Substitutions in an antibody Fv against a Beggiatoa acetyltransferase

The target was an acetyltransferase (N-acetylglutamate synthase) from Beggiatoa, possibly a single domain of it: MAFISVAEPDDLSRIQRLLIDCHLPFEDLTPAHLQRFWVVKQGLTCIASIGLEEWGDIGLLRSLAVRFPHRNNDLASELVDMAELYAKDQKLKALYLLTTTAVAFFSKRHYQLITRENFPEVLKQTAEFHSLCPATAVCMWKPL

The starting Fv, with its heavy chain (HC) and light chain (LC) each numbered sequentially: VH: QVQLQQWGAGLLKPSETLSLTCGVYGEPINVYIWSWVRQPPGKRLEWIGEIVNSVIINYHPSLKSRVTISLDMSKNQFSLNLTSVTAADTAVYFCARNPDIMDDPSAPWGQGTLVTVSS VL: DIQMTQSPSFVSASVGDRVTITCRASQGIYAKLAWYQQKPGKAPKLVIYAADNLQSGVPSRFSGSGSGTEFTLTISSLQPEDFATYYCQHQGPAWSFGQGTKLEIK

Here is the predicted structure of the unmutated complex.
């Protein structure tokens, strides 16, 4: 049974390998990001991850990755649950995300569509908004 | 599993409006991205546009002035209207669901509808 | 506006051959690329998604690779049912398709 843990500094290269293998952007990751990254490890291999960036009283979910997602889609749900529990414990008011490939997944978890114009201005400064997601990416959010 | 079935008139005169409907069976329409695609005879597939729960609608720039995609949640259907058709709009038209790799990476397509614009 | 260019346009091959089809994007698309198989009179069928993920129900002789601007579809040992036209597709918010590669029996 897979175990979710907070990423440790030594996990940086393992997370980057996961993101590379899942064809996701990885170049902006720093050791500081890892304090709000949750991972699932299988031996020395990271098989799933999610990250959270805190911006005042709101959060940006990022870098949701699962190896062989057809076989492991319960991991994505469990990782989002963990990030949401952390966000509630930190009294964040809402979580936001951008996606081109997981709209239905997040919709089924009660995330709602939001236009890019209505996306919080503070989050428009993030690497996710500027360089990692195209202008046509779907913006979603969930109140906590 | 999910199935897409499409219908609409297949023979049009120039200047008429193409109108096609895609029925979605086996899942609700409001959580996925839905696309229309066409394929002129002997040519590559051309994306027309997509719709997400009537909140986000994106069209190919070359068709934007003539195309409308809409979604009817009560009937679990989405539709394509293309105005002012010409012979260049003759193609097989397909509806499709965009894949979602964290939920269902399958990409079901409708059976296709040949639309011929006469001279 | 992202343009997809496939090569070759035609492949003539025998059952058992290894075939490689290449797709090039006009700019970087990370791994947001799919491969489709289309037989005459049928809708396209997804073979590979996200550059290298095999779609459920597709034989393991199919594989995809690449990232950025260069991508390949490989069929390791052709079977009679593999003769079709193959399209690459940018899986971004606005889809764009390659011109196709027709794979014919020699």
């Amino acid at each position: 049974m897979a175990f979710i843990s907070v990423a440790e500094p030594d996990d940086l290269s393992r997370i980057q390998r996961l993101l590379i293998d899942c064809h996701l952007p990885f170049e902006d990751l720093t050791p500081a990001h890892l304090q709000r990254f949750w991972v699932v490890k299988q031996g020395l291999t990271c098989i799933a991850s999610i990250g959270l960036e805190e911006w005042g009283d709101i959060g940006l979910l990022r870098s949701l990755a699962v190896r062989f997602p057809h076989r492991n889609n319960d991991l994505a749900s469990e990782l989002v649950d963990m990030a949401e529990l952390y966000a509630k414990d930190q009294k964040l008011k809402a979580l936001y995300l951008l996606t081109t490939t997981a709209v239905a997944f997040f919709s089924k978890r009660h995330y709602q569509l939001i236009t890019r114009e209505n996306f919080p201005e503070v989050l428009k400064q993030t690497a996710e908004f500027h360089s990692l997601c195209p202008a046509t990416a779907v913006c979603m959010w969930k109140p906590l | 599993q999910v199935q897409l079935q499409q219908w609409g008139a297949g023979l049009l005169k120039p200047s008429e409006t193409l109108s096609l409907t895609c029925g979605v069976y086996g899942e609700p329409i409001n959580v996925y991205i839905w696309s229309w695609v066409r394929q002129p005879p002997g040519k590559r597939l051309e994306w027309i546009g997509e719709i997400v729960n009537s909140v986000i609608i994106n069209y190919h720039p070359s068709l934007k002035s003539r195309v409308t995609i809409s979604l009817d949640m009560s009937k679990n259907q989405f539709s394509l209207n293309l105005t002012s058709v010409t012979a260049a709009d003759t193609a097989v038209y397909f509806c499709a669901r965009n894949p979602d790799i964290m939920d269902d990476p399958s990409a079901p397509w409708g059976q296709g509808t040949l639309v011929t614009v006469s001279s | 506006d992202i343009q997809m260019t496939q090569s070759p346009s035609f492949v003539s091959a025998s059952v058992g051959d290894r075939v490689t089809i290449t797709c090039r994007a006009s700019q970087g698309i990370y791994a947001k690329l799919a491969w489709y198989q289309q037989k005459p009179g049928k809708a396209p069928k997804l073979v590979i998604y996200a550059a290298d993920n095999l779609q459920s129900g597709v034989p393991s002789r199919f594989s995809g690779s690449g990232s950025g601007t260069e991508f390949t579809l490989t069929i390791s040992s052709l079977q009679p049912e593999d003769f079709a036209t193959y399209y690459c597709q940018h899986q971004g918010p606005a889809w764009s398709f390659g011109q196709g590669t027709k794979l014919e029996i020699k």

All structures and binding effects here were computed predictions, presumably reasonable guesses but never measured.

1. Round one tested LC D52Y, and the predicted verdict was neutral. In CDR-L2, LC Asp52 had no consistent contact with the target, while the longer tyrosine reached target His23 with a hydrogen bond. That bond brought no evident benefit, so the starting design remained the reference, the best design so far.

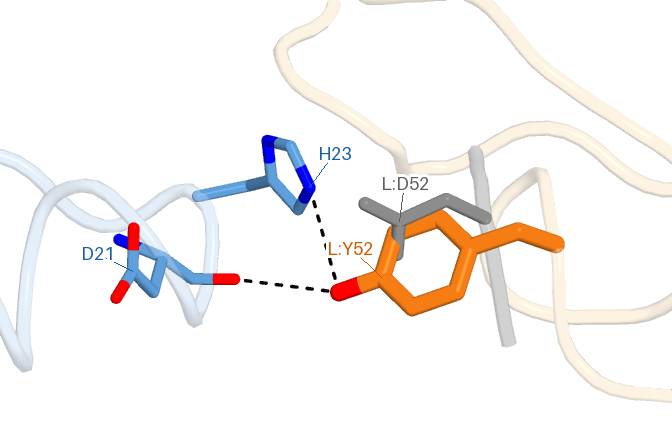
LC D52Y near target Asp21 and His23, with the old side chain gray, the new one orange and target residues blue. Throughout, dashed lines are the polar contacts of just the one model drawn; the description keeps to bonds found in a majority of the models.

2. After HC M102F, the binder was predicted to bind more tightly. This CDR-H3 methionine had lain against target Leu64, Ala65, Val66, Ala102 and Phe105. Phenylalanine kept all but Ala65 and added Pro69 and Ala76, suggesting that a rigid, flat ring filled this hydrophobic pocket better. Elsewhere, HC Asn58 met target Thr136 and LC Pro93 left target Pro134. The variant became the reference.

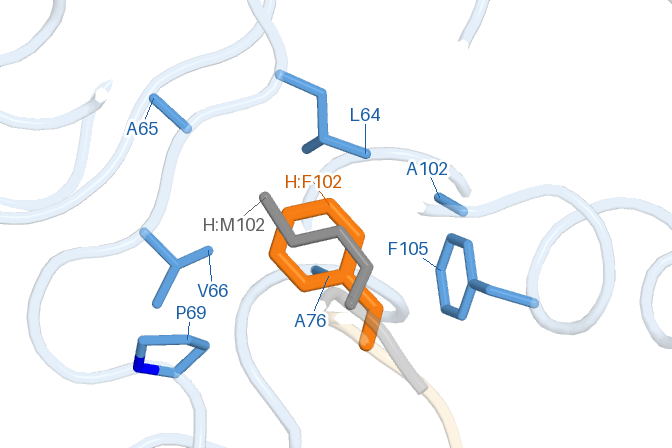
HC M102F among target Leu64, Ala65, Val66, Pro69, Ala76, Ala102 and Phe105.

3. What LC D52Y produced on this new reference was essentially unaltered predicted binding. This time neither aspartate nor tyrosine held a lasting target contact, and LC Tyr30 slipped away from target Asp21 and Cys22. The earlier hydrogen bond did not recur, which argued against its being a dependable anchor. The substitution was dropped.

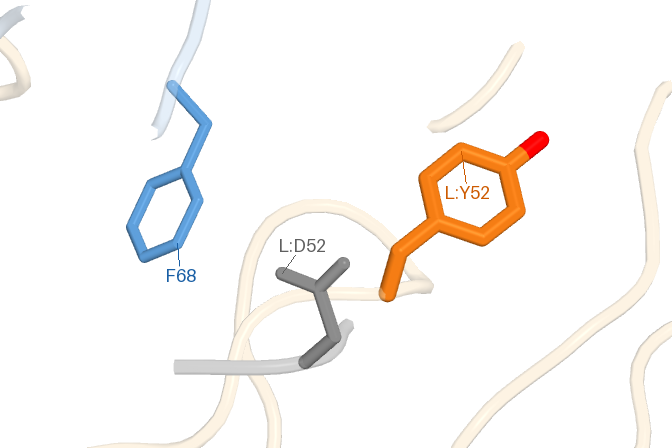
LC D52Y with target Phe68.

4. With LC Y30D in place, the binder was expected to hold the target about as before. The CDR-L1 tyrosine had rested on target Asp21, Cys22 and His23, with hydrogen bonds to Asp21 and His23. Aspartate kept only the packing on His23, while LC Ala31 gained contact with that histidine and LC Pro93 with target Thr136. The lost contacts were apparently dispensable or compensated, and the reference stood.

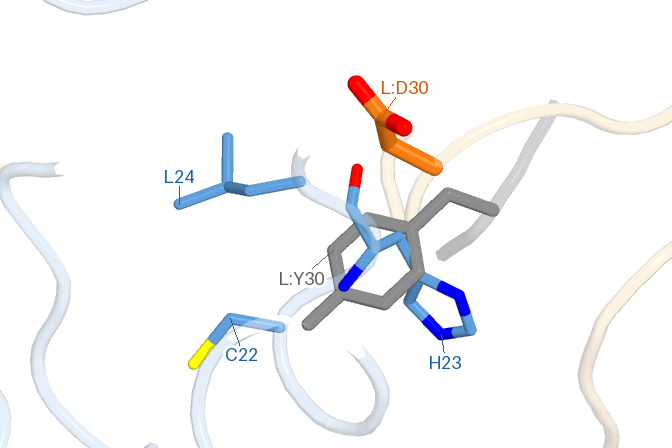
LC Y30D with target Cys22, His23 and Leu24, the old binder laid onto the new pose.

5. In brief, the prediction for HC F102W was much worse. Tryptophan retained most of the phenylalanine's partners, trading target Pro69 for Ala65 and Arg71, and several LC contacts shifted. The contacts alone did not explain so large a loss. Given that phenylalanine had beaten methionine, the pocket plausibly welcomed one ring but accommodated the bulkier indole poorly. HC Phe102 stayed.

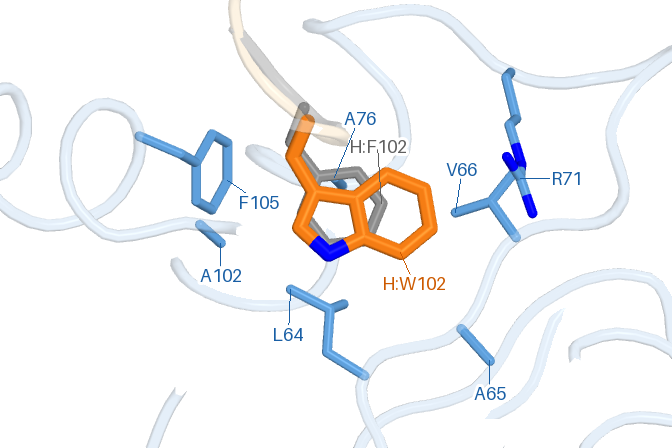
HC F102W among target Leu64, Ala65, Val66, Arg71, Ala76, Ala102 and Phe105.

6. Next came HC D100A, and the computed verdict was a large loss. In CDR-H3, HC Asp100 had touched target Ala102 and Ala104 and hydrogen-bonded to the backbone of Val103, Ala104 and Phe105. These three begin a helix, where exposed amide groups suit a carboxylate. Alanine could offer no such cap, and the complex could no longer be modelled reliably. The aspartate was kept.

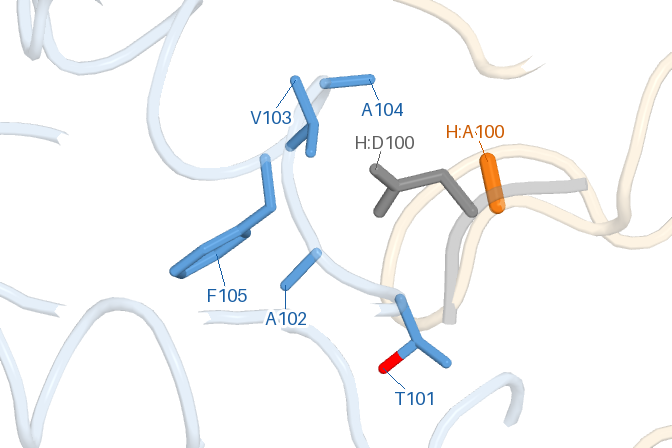
HC D100A beside target Thr101, Ala102, Val103, Ala104 and Phe105.

7. After LC K32P, the modelled binding was tighter. The CDR-L1 lysine had only grazed target His23, whereas proline settled against target Thr101. LC Tyr30 moved from target Asp21 and Cys22 to Leu24 and Pro25, HC Ile101 reached target Arg71, and HC Phe102 lost target Pro69. A compact residue that restricts the backbone may have seated the loop better than a flexible, charged one. This variant became the reference.

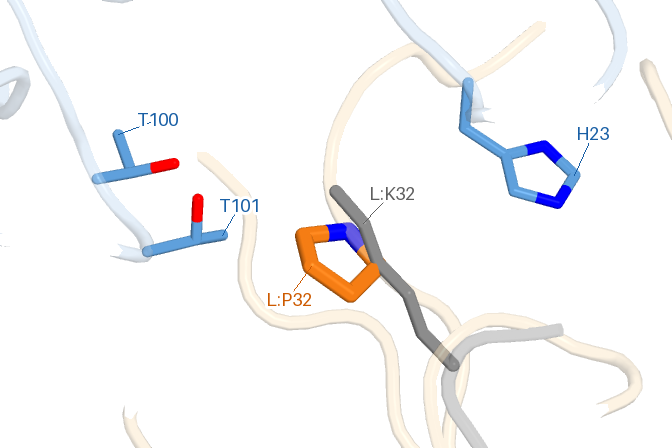
LC K32P with target His23, Thr100 and Thr101.

8. What HC Y32R yielded was weaker predicted binding. The CDR-H1 tyrosine had leaned on target Ala104 and hydrogen-bonded to target Lys108. Arginine still touched Ala104 but replaced that bond with a positive charge close to the lysine, a probable source of repulsion. HC Val31 also lost its packing on target Ala104, and LC Ala51 its contact with target His23. The reference was unchanged.

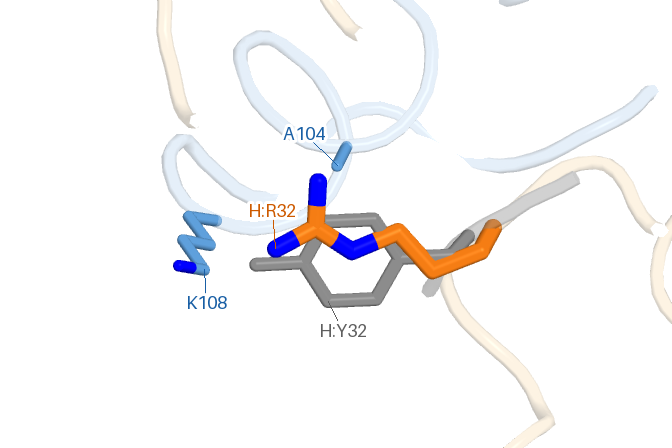
HC Y32R with target Ala104 and Lys108.

9. Once HC D100G was introduced, the binder was predicted to bind far more loosely. Like alanine, glycine lacked the carboxylate that had bonded to the backbone of target Val103, Ala104 and Phe105, and again no trustworthy placement on the target emerged. The two results together pointed to the helix cap as a central anchor. HC Asp100 was retained.

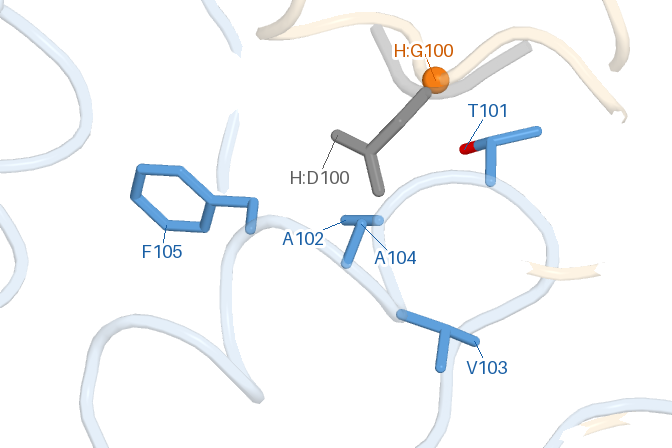
HC D100G beside target Thr101, Ala102, Val103, Ala104 and Phe105.

10. The one-word forecast for HC D103M was worse. Methionine lay against target Ala104, Phe105 and Lys108, just as this CDR-H3 aspartate had, but could not form its salt bridge with Lys108. Since the packing partners were the same, the missing charge pair was the likeliest cause. The substitution was discarded.

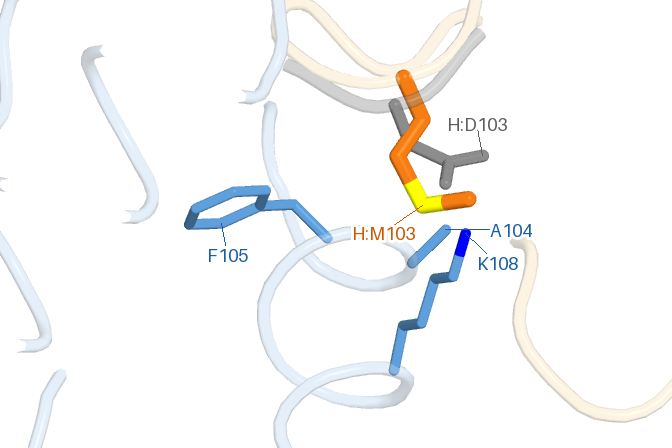
HC D103M with target Ala104, Phe105 and Lys108.

11. For HC I101T, the predicted verdict was neutral. The CDR-H3 isoleucine had packed against target Arg71 and Thr101. Threonine gave up both contacts, and LC Ala51 left target His23, but the backbone-to-backbone hydrogen bond with target Thr101 survived. This position seemed to rely more on its main chain than on its side chain. The reference kept isoleucine.

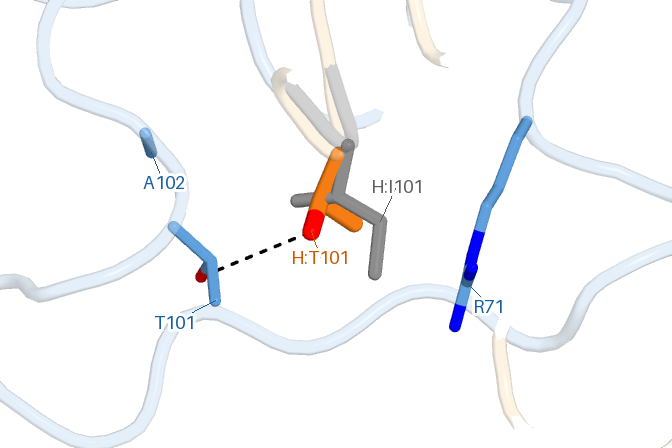
HC I101T with target Arg71, Thr101 and Ala102.

12. After LC N53Y, the binder was expected to bind more tightly. The CDR-L2 asparagine had touched target Phe68, while tyrosine lay against His70 in the same target loop. HC Ile101 and HC Phe102 both picked up target Pro69, with the isoleucine leaving target Arg71. The broad aromatic ring may have suited the histidine and helped this loop close against CDR-H3. The variant was carried forward as the reference.

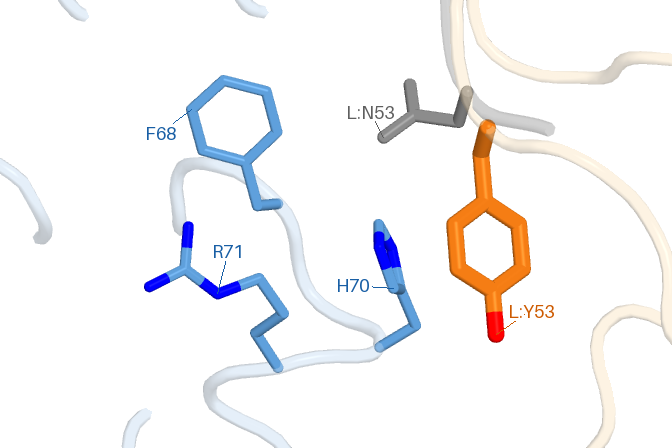
LC N53Y with target Phe68, His70 and Arg71.

13. What LC Y49G gave was roughly unchanged predicted binding. Neither the framework tyrosine nor the glycine touched the target consistently. LC Tyr53 switched from target His70 to Phe68, and HC Ile101 and HC Phe102 lost target Pro69. That these contacts could go at no clear cost cautioned against crediting them alone for the previous round's gain. The reference stood.

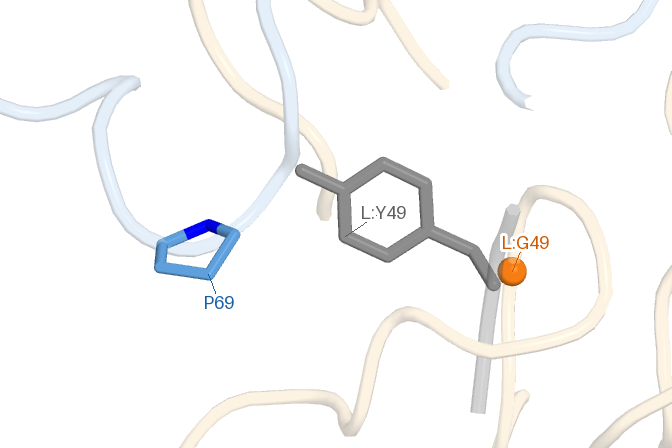
LC Y49G with target Pro69.

14. With HC Y32L adopted, the modelled binding became far looser. Leucine preserved contact with target Ala104 but could not hydrogen-bond to Lys108. Neighboring HC Val31 also lost its backbone hydrogen bond to target Ala104 and its packing on Ala104 and Ser107. Leucine carries no charge, so repulsion could not account for both losses at this position. More likely, tyrosine both engaged the lysine and held CDR-H1 against the helix. HC Tyr32 stayed.

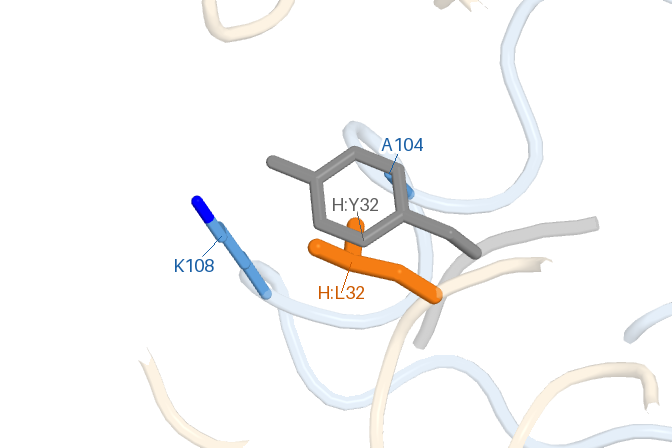
HC Y32L with target Ala104 and Lys108.

15. Summed up in a word, the prediction for HC P99T was worse. At this CDR-H3 position, proline and threonine each merely brushed target Thr101. LC Tyr53 moved from target His70 to Phe68, LC Pro93 gained target Thr100 and Thr136, and HC Asn58 lost Thr136. These exchanges offered no clear reason for the decline, and the substitution was not kept.

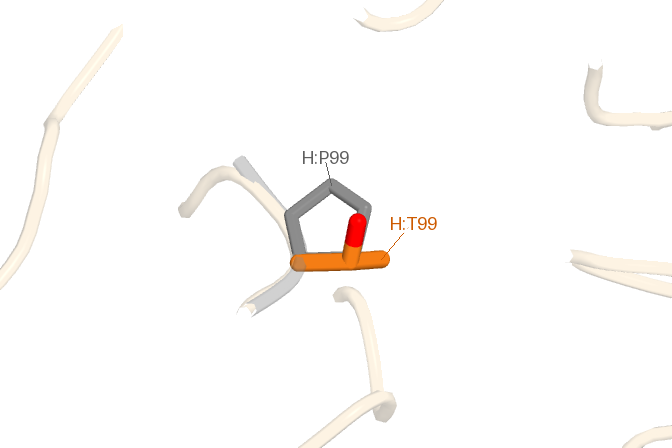
HC P99T, with no target residue near enough to be drawn.

16. HC P99F was then tried, and the computed verdict was neutral. Phenylalanine packed on target Thr101, which proline had hardly reached. The shifts elsewhere matched those seen with threonine, so they could not explain the different outcomes. Proline was evidently replaceable, and perhaps the ring's added contact offset a cost of changing the loop. The reference kept HC Pro99.

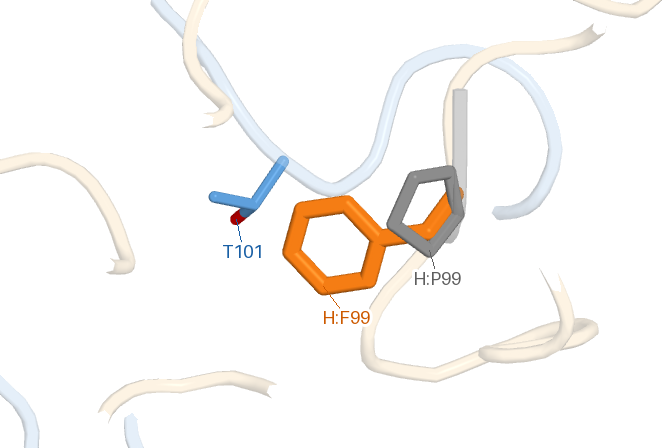
HC P99F with target Thr101.

17. After HC V31F, the binder was predicted to bind much as before. Phenylalanine preserved the CDR-H1 valine's backbone hydrogen bond to target Ala104 and its packing on Ala104 and Ser107, and extended to Lys108. The extra bulk was tolerated but seemed to add little on this face of the helix. The substitution was left out.

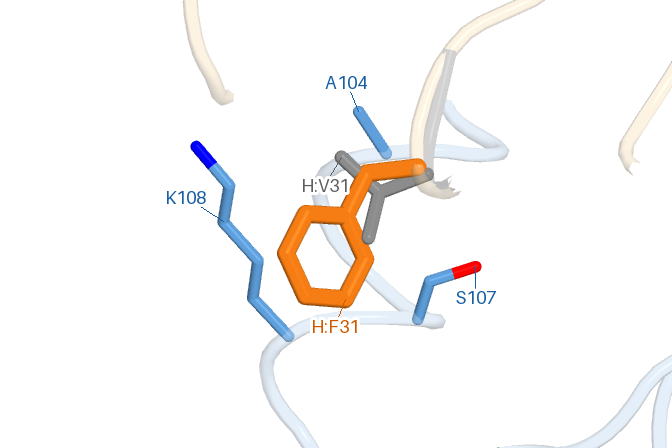
HC V31F with target Ala104, Ser107 and Lys108.

The best design carried HC M102F + LC K32P + LC N53Y. It was predicted to bind far better than the starting Fv, with a confidently modelled interface.

Its sequence was: VH: QVQLQQWGAGLLKPSETLSLTCGVYGEPINVYIWSWVRQPPGKRLEWIGEIVNSVIINYHPSLKSRVTISLDMSKNQFSLNLTSVTAADTAVYFCARNPDIFDDPSAPWGQGTLVTVSS VL: DIQMTQSPSFVSASVGDRVTITCRASQGIYAPLAWYQQKPGKAPKLVIYAADYLQSGVPSRFSGSGSGTEFTLTISSLQPEDFATYYCQHQGPAWSFGQGTKLEIK

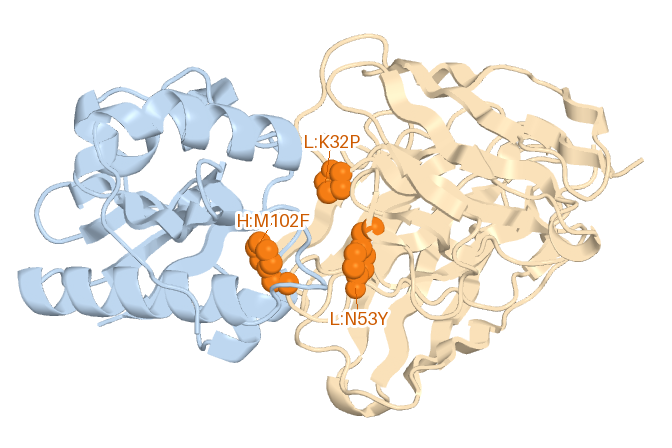
The final complex, with the target pale blue, the binder pale orange and the side chains that differ from the start as orange spheres.

Overall, the predictions favored a binder anchored on the target helix beginning at Val103. They called for a carboxylate at HC Asp100 to cap its backbone, a negative charge at HC Asp103 to pair with target Lys108, and HC Tyr32 to hydrogen-bond to that lysine. Beside the helix, the hydrophobic pocket lined by target Leu64, Val66, Ala76, Ala102 and Phe105 preferred HC Phe102 to methionine or tryptophan. The light chain did better with compact LC Pro32 against target Thr101 and aromatic LC Tyr53 by the target loop bearing His70.

HC positions 31 and 101, which bonded through their backbones, tolerated the side chains tried, as did LC positions 30, 49 and 52. The mostly hydrophobic CDR-H2 contacts with target Leu113 and Val138 went untested. The predictions argued against removing the helix cap or the salt bridge, replacing HC Tyr32 with arginine or leucine, putting threonine at HC position 99, and enlarging HC Phe102 to tryptophan.